Single edits to a minibinder against NADH-quinone oxidoreductase subunit C

A leucine on a loop of the target is the most distinctive residue of this site, with much of one binder helix gathered around it. The target is NADH-quinone oxidoreductase subunit C from Bacteroidota, possibly a single domain of it, and the binder is a 72-residue helical miniprotein. Every structure here is predicted and every effect is judged from those predictions, with nothing measured in a laboratory.

Target sequence: MITNDIVLLLKTKFTEHVIVQVDENASPKAIVIEAANLLDVCKELHANEKTYFDMLSCITGLDNGPEAGTMEVVYNLYSIPYEISLMIRVVISRKDPEVSSVTEVWKTADWLEREIYDMFGIWFTGHPDMRRILMPADWEGYPLRKDYQQQEYYRGIKVEY

Starting binder sequence: SREERLYEFYRILIQEFLDRYGGSTNVTTKDAKEFFKEIYRKYGGNYDFNEEDAAYLYARFQIFFKAFKRNR

Here is the predicted structure of the unmutated complex.
């Protein structure tokens, strides 16, 4: 199934505006969806007999910066039966960055979402145990944000427990 | 477990990377590759990893490094 077939399927199952953008030049091809629909879209892509995206390969984050005021979360999906890859992207507010957890769809999301929280400060609503996983629990700041303060890092004796 | 050992090493890898390069804007893909090899040589022997484990860790690190570069 090609990307355009997936777009049509999602528009049929949800409202027309669930698809914000299609990035035909991405590899794999990317679909930007409305953040409020993320969990339901993921459930559909996982369970639908025409898609069967049974694997979540990775989750990555992007900080568009304080001026743009947005962050993004990227989900790399794979369908073993159909041997196809898909990127799902959501754009969220940087001020209160939050998106639904997809741990109920793919168990591999558990630690992947914690990594994104740890690095970017994006909260995954409904995650069973959202807390840092890479940096120490008392670490201040989010290392992959564009405005992360290197003063803390350069003065940085790590806080130890 | 194997998963816990992989993650213990990965924590060291990421923390060491951020210690060295957290303030840098000029880290190259070559720098990152040599860094991974250095850390793996230094600490990897403590975790009983095979070649598949090393490949997995490197793939995870490459994803992190791309995110790091994209946000610098």
């Amino acid at each position: 199934m090609i990307t355009n077939d997936i777009v049509l399927l999602l528009k049929t199952k949800f409202t027309e505006h669930v698809i914000v953008q299609v990035d035909e030049n991405a590899s794999p091809k990317a679909i930007v969806i409305e953040a409020a629909n993320l969990l339901d879209v993921c459930k559909e892509l996982h369970a639908n007999e025409k898609t069967y995206f049974d694997m979540l390969s990775c989750i990555t984050g992007l900080d568009n910066g304080p001026e743009a005021g947005t962050m993004e979360v990227v989900y790399n999906l794979y369908s073993i039966p159909y041997e196809i890859s898909l990127m799902i992207r959501v754009v969220i507010s940087r001020k209160d960055p939050e998106v639904s957890s997809v741990t109920e769809v793919w168990k591999t999301a558990d630690w992947l979402e914690r990594e994104i929280y740890d690095m970017f400060g994006i909260w995954f609503t409904g995650h069973p145990d959202m807390r840092r996983i890479l940096m120490p629990a008392d670490w201040e700041g989010y290392p992959l944000r564009k405005d992360y303060q290197q003063q803390e890092y350069y003065r940085g004796i790590k806080v130890e427990y | 477990s194997r998963e816990e050992r992989l993650y213990e090493f990965y924590r060291i890898l990421i923390q060491e990377f951020l210690d060295r390069y957290g303030g840098s804007t000029n880290v190259t893909t070559k720098d990152a590759k040599e860094f991974f090899k250095e850390i793996y040589r230094k600490y990897g022997g403590n975790y009983d990893f095979n070649e598949e484990d090393a490949a997995y860790l490197y793939a995870r690190f490459q994803i992190f490094f791309k995110a790091f570069k994209r946000n610098r």

That leucine is the target's Leu134. In the starting design, the binder's first helix runs along its loop and reaches Trp111 and Glu115 on a target helix. The binder's third helix also meets Glu115, then continues past the target's Leu144 to a strand bearing Leu62. Each trial makes one edit to the reference, the best design so far, which is initially the starting design.

Trial 1 puts alanine in place of Arg60, a third-helix residue that forms a salt bridge with the target's Glu115. The result is a large predicted loss, and the edit is dropped. The variant cannot be placed on the target with confidence, so its contacts are unknown. Alanine has neither the reach nor the charge to pair with a carboxylate, which suggests that the bridge helps fix the binder's position.

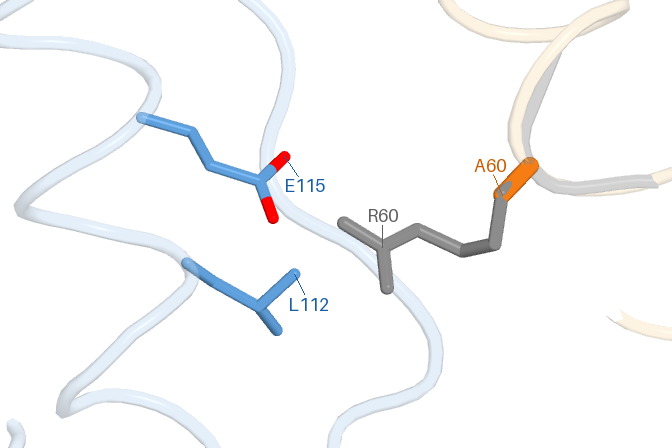
Alanine in place of binder Arg60, laid onto the earlier design's pose near target Leu112 and Glu115, with the old side chain gray, the new one orange and target residues blue. Only one of the repeated predictions is pictured each time, with dashes for its possible hydrogen bonds; only those that persist from model to model count as bonds in the text.

Trial 2 tests threonine in place of Gln15, in the first helix. The glutamine hydrogen-bonds to the backbone of target Leu134 and rests against Met135. The variant ranks lower and is set aside. Threonine keeps the hydrogen bond but loses Met135, perhaps because its short side chain cannot serve both.

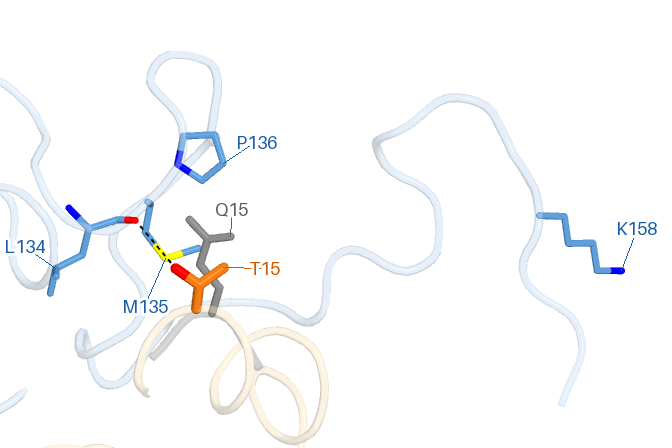
Threonine in place of binder Gln15, with target Leu134, Met135, Pro136 and Lys158.

Trial 3 introduces leucine in place of Asp19, a first-helix residue with no lasting contact with the target. This edit is predicted to boost binding, and the variant becomes the reference. Leu19 packs against the target's Trp139 and Val159, and its backbone hydrogen-bonds to Gln150. Elsewhere, binder Leu18 gains target Met119 and binder Asn71 bonds to the backbone of target Gly61, while binder Glu3 eases off Trp111. The likely reason is that leucine covers a nonpolar patch where a carboxylate would be costly to bury.

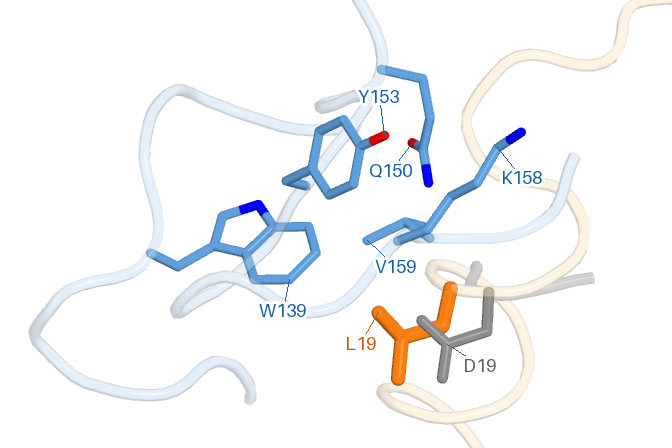
Leucine in place of binder Asp19, with target Trp139, Gln150, Tyr153, Lys158 and Val159.

In trial 4, the edit is leucine in place of Tyr10, whose side chain leans from the first helix onto target Leu134. It is expected to hurt, and the Leu19 design remains the reference. The new leucine only grazes Leu134, and binder Ile14 loses that residue too. Binder Leu18 and Asn71 give up their recent contacts with target Met119 and Gly61, although binder Glu3 returns to Trp111. Being nonpolar seems insufficient here without the ring's length and breadth.

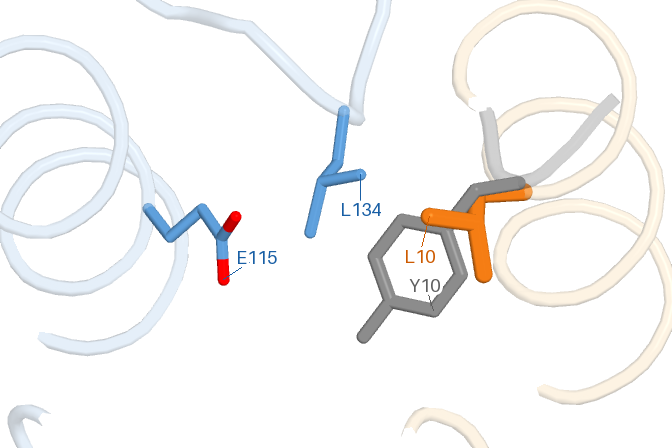
Leucine in place of binder Tyr10, with target Glu115 and Leu134.

Trial 5 uses aspartate in place of Glu51, which sits in the third helix and has no regular partner on the target. The ranking is essentially unchanged, so the reference stands. Aspartate finds no partner either, as might be expected when an acid away from the interface is merely shortened.

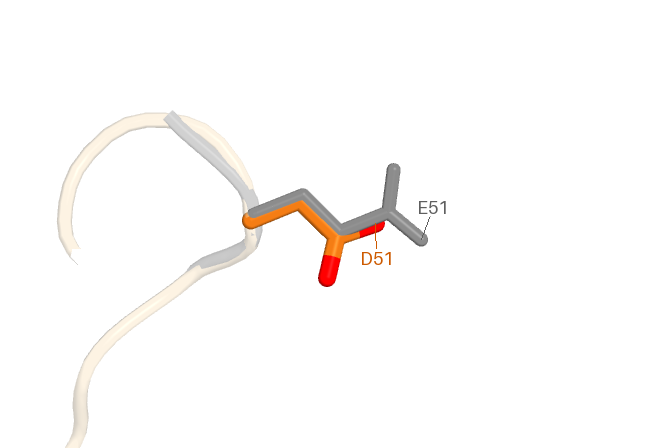
Aspartate in place of binder Glu51, with no target residue close enough to be drawn.

Trial 6 places tyrosine in place of Ile63, a third-helix residue that in the reference just brushes the target's Cys58 and Thr60. A predicted loss follows, and isoleucine stays. Tyrosine does pack against Cys58, but binder Tyr7 loses target Leu134 and binder Asn71 loses its bond to the Gly61 backbone. The larger ring may nudge the binder out of its fit, costing more than the local contact supplies.

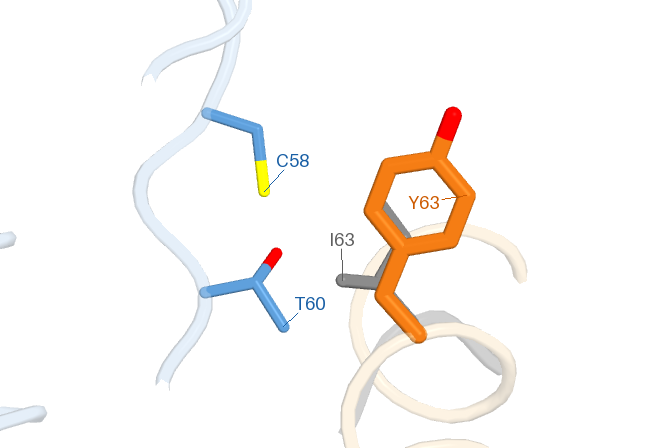
Tyrosine in place of binder Ile63, with target Cys58 and Thr60.

Trial 7 puts proline in place of Glu3, at the start of the first helix, where the glutamate now only skims target Trp111. The variant ranks about level with the reference and is not adopted. Proline makes no persistent target contact, while farther along the helix binder Arg20 meets target Tyr161. The glutamate probably contributes little, and proline is often tolerated in a helix's first turn, where its missing amide hydrogen is not needed.

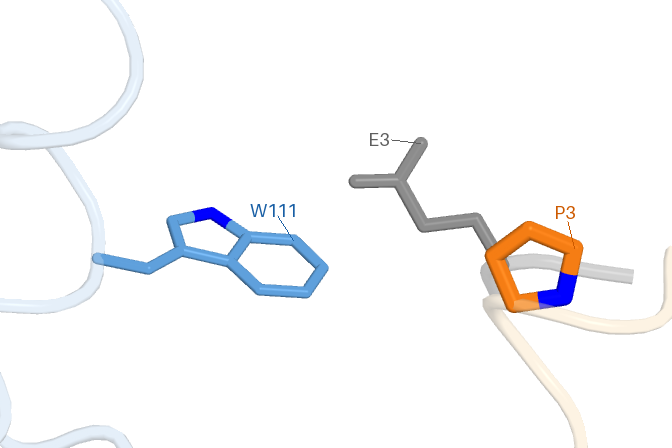
Proline in place of binder Glu3, with target Trp111.

Trial 8 examines tyrosine in place of Arg11. From the first helix, this arginine hydrogen-bonds to the backbone of target Ile133 and lies against Leu134. The edit is predicted to diminish binding sharply and is discarded. No reliable arrangement of the complex emerges, so the cause can only be inferred: a rigid ring may be unable to follow the path by which a flexible arginine crosses Leu134 and reaches the backbone.

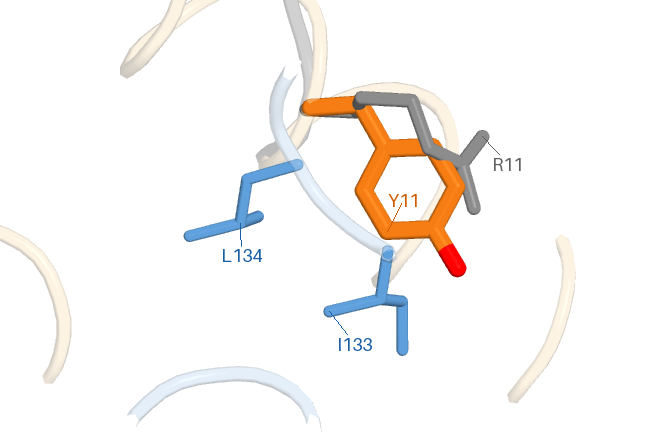
Tyrosine in place of binder Arg11, with target Ile133 and Leu134.

Trial 9 adds a hydroxyl group to the third helix, with tyrosine in place of Phe64, which packs against target Leu144. This variant ranks lower, so phenylalanine is retained. Tyrosine keeps Leu144 and also reaches target Met119, and the contacts alone do not explain the loss. One possibility is that the hydroxyl sits among nonpolar groups with no hydrogen-bond partner.

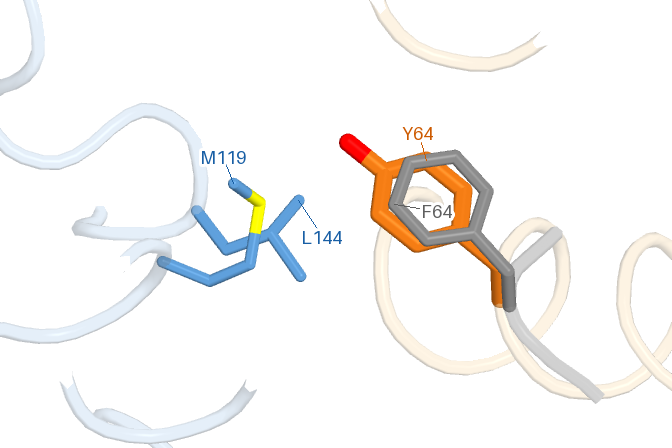
Tyrosine in place of binder Phe64, with target Met119 and Leu144.

Trial 10 tries lysine in place of Gln15, the binder residue that bonds to the target's Leu134 backbone and touches Met135. The outcome is a predicted loss, leaving the reference as it is. Lysine makes neither contact and lies against target Pro136 instead. Like threonine, it gives up Met135, so length alone apparently cannot reproduce the glutamine's fit.

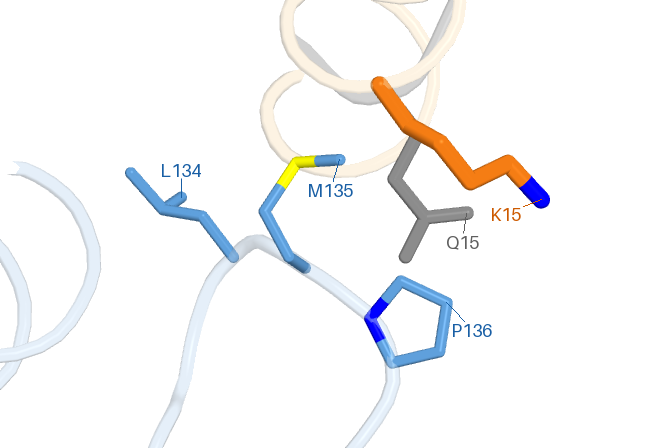
Lysine in place of binder Gln15, with target Leu134, Met135 and Pro136.

Trial 11 moves to the loop after the first helix, with alanine in place of Gly22, which lightly touches the target's Tyr148 and Gln150. The edit is expected to hurt and is not kept. The added methyl group packs on Tyr148, but a hydrogen bond from the backbone of binder Leu18 to Gln150 disappears. Glycine may allow a turn, or a closeness to the target, that alanine hinders.

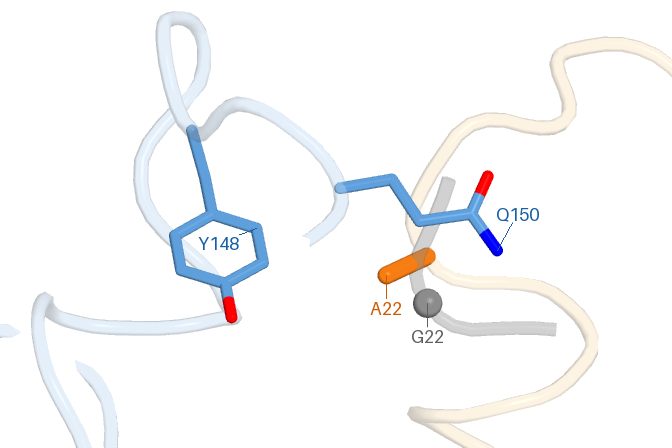
Alanine in place of binder Gly22, with target Tyr148 and Gln150.

Trial 12 has threonine in place of Arg11, the binder's link to the Ile133 backbone and Leu134 side chain of the target. The variant ranks lower, and arginine stays. Threonine still packs on Leu134 but makes no bond to Ile133. Together with the larger loss for tyrosine, this suggests that the position needs a long, flexible hydrogen-bond donor as well as packing.

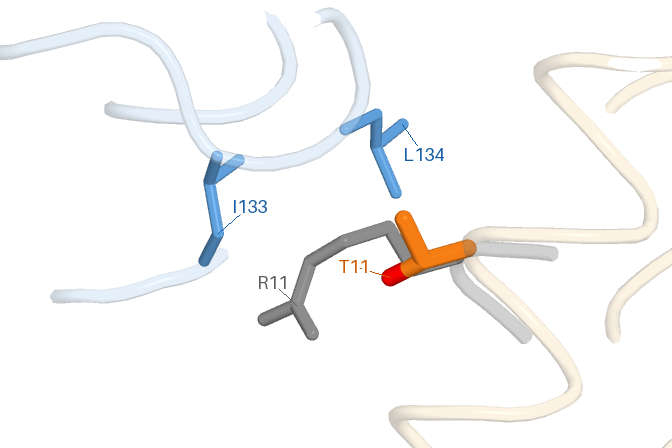
Threonine in place of binder Arg11, with target Ile133 and Leu134.

Trial 13 sets aspartate in place of Tyr10, one of the binder residues covering target Leu134. The predicted loss is large, and the edit is rejected. Aspartate hardly reaches Leu134, and binder Leu18 loses both its packing on target Met119 and its backbone bond to Gln150, while binder Glu3 regains Trp111. As with leucine, the ring's coverage is gone. A negative charge beside a nonpolar surface, and near the target's Glu115, plausibly accounts for the greater penalty.

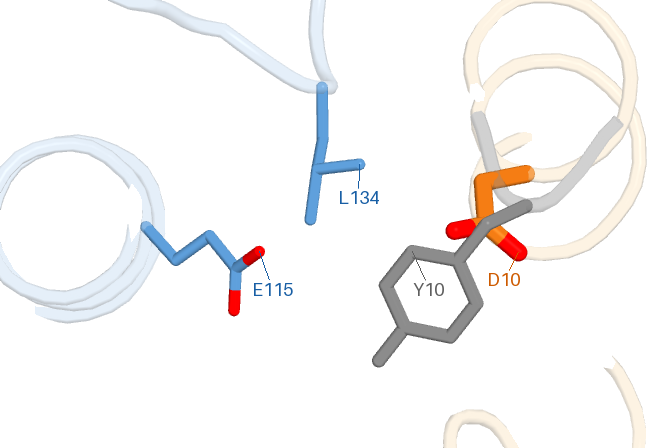
Aspartate in place of binder Tyr10, with target Glu115 and Leu134.

Trial 14 puts methionine in place of Ala67, a third-helix residue in only faint contact with target Leu144. The edit is expected to help, and this variant, which also carries Leu19, becomes the reference. Met67 packs against the target's Thr60, Gly61, Ile116, Phe120 and Leu144, and binder Phe64 gains target Met119. The long, pliable side chain appears to fill a largely nonpolar pocket between strand, helix and loop that alanine leaves empty.

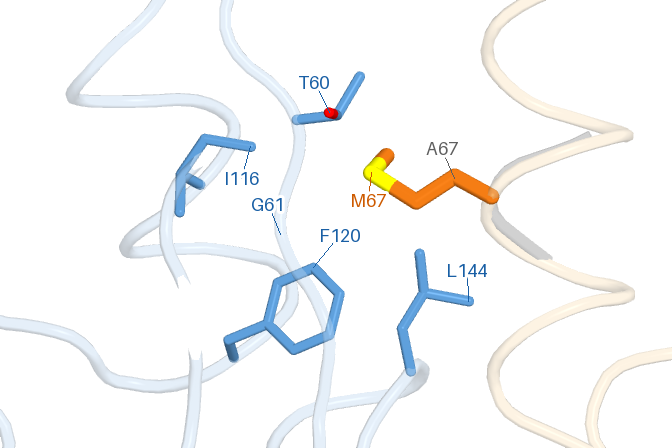
Methionine in place of binder Ala67, with target Thr60, Gly61, Ile116, Phe120 and Leu144.

Trial 15 tests valine in place of Gln15, which in the new reference bonds to the target's Leu134 backbone but no longer packs on Met135. Little change is predicted, and glutamine is kept. Valine gives up the hydrogen bond and packs on Met135, so nonpolar contact may compensate for the lost bond. Threonine and lysine, which both miss Met135, fare less well, although they are judged against earlier references.

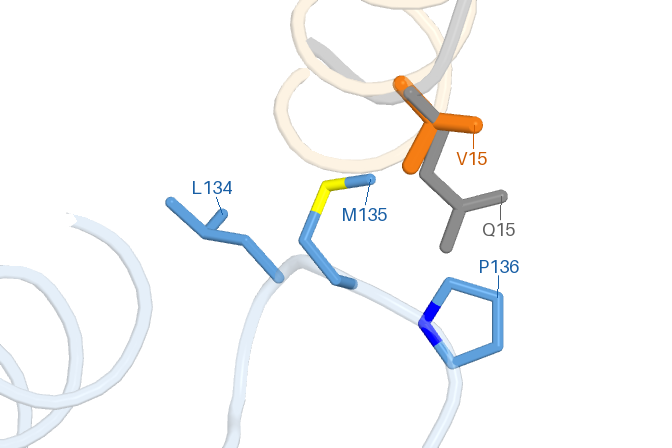
Valine in place of binder Gln15, with target Leu134, Met135 and Pro136.

Trial 16 reverses a charge, with glutamate in place of Arg70, which lies against target Leu62 near the end of the third helix. The two designs rank about equally, and the reference is unchanged. Glutamate makes only glancing contact with the target's Leu62 and Lys146. Neither the arginine's charge nor its packing seems important here.

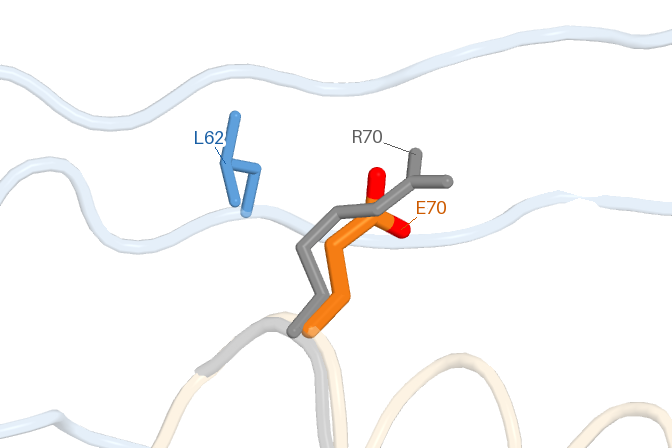
Glutamate in place of binder Arg70, with target Leu62.

Trial 17 introduces isoleucine in place of Arg72, the binder's terminal residue, which hydrogen-bonds to the backbone of target Pro143. The predicted effect is neutral, and the edit is not carried forward. Isoleucine loses the bond and only brushes target Lys146. A bond made by a presumably mobile chain end may be worth little.

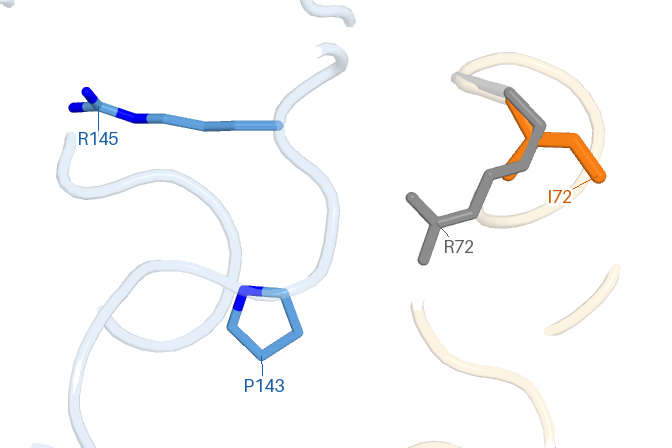
Isoleucine in place of binder Arg72, with target Pro143 and Arg145.

The best design overall is the one from trial 14, with leucine in place of Asp19 and methionine in place of Ala67. It ranks far higher than the starting design, and its interface is predicted with confidence.

Final binder sequence: SREERLYEFYRILIQEFLLRYGGSTNVTTKDAKEFFKEIYRKYGGNYDFNEEDAAYLYARFQIFFKMFKRNR

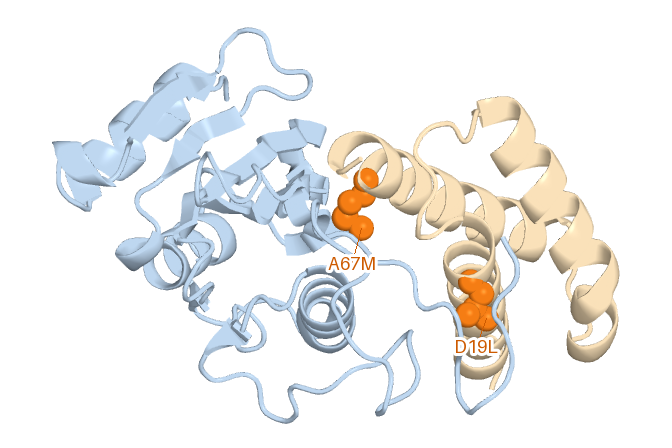
The whole final complex, with the target pale blue, the binder pale orange and the side chains that differ from the start as orange spheres.

Against this target, the predictions favor polar anchors combined with well-fitted nonpolar side chains. The anchors are binder Arg60, paired with target Glu115, and binder Arg11, reaching the target's Ile133 backbone. Binder position 10 favors an aromatic ring over target Leu134, position 19 a leucine against Trp139 and Val159, and position 67 a methionine in the pocket lined by Ile116, Phe120 and Leu144. Binder position 15 accepts glutamine or valine. Binder Tyr7, Ile14, Leu18, Phe68 and Asn71 also line the modelled interface, but their preferences are untested.

The predictions disfavor removing either anchor, shrinking or charging binder Tyr10, placing threonine or lysine at position 15, adding a hydroxyl to Phe64, and enlarging Ile63 to tyrosine or Gly22 to alanine. Those last three edits each add a local contact yet rank lower, so extra contact is no guarantee of a predicted gain. Binder positions 3, 51, 70 and 72 tolerate the edits tried and appear to carry little of the interface.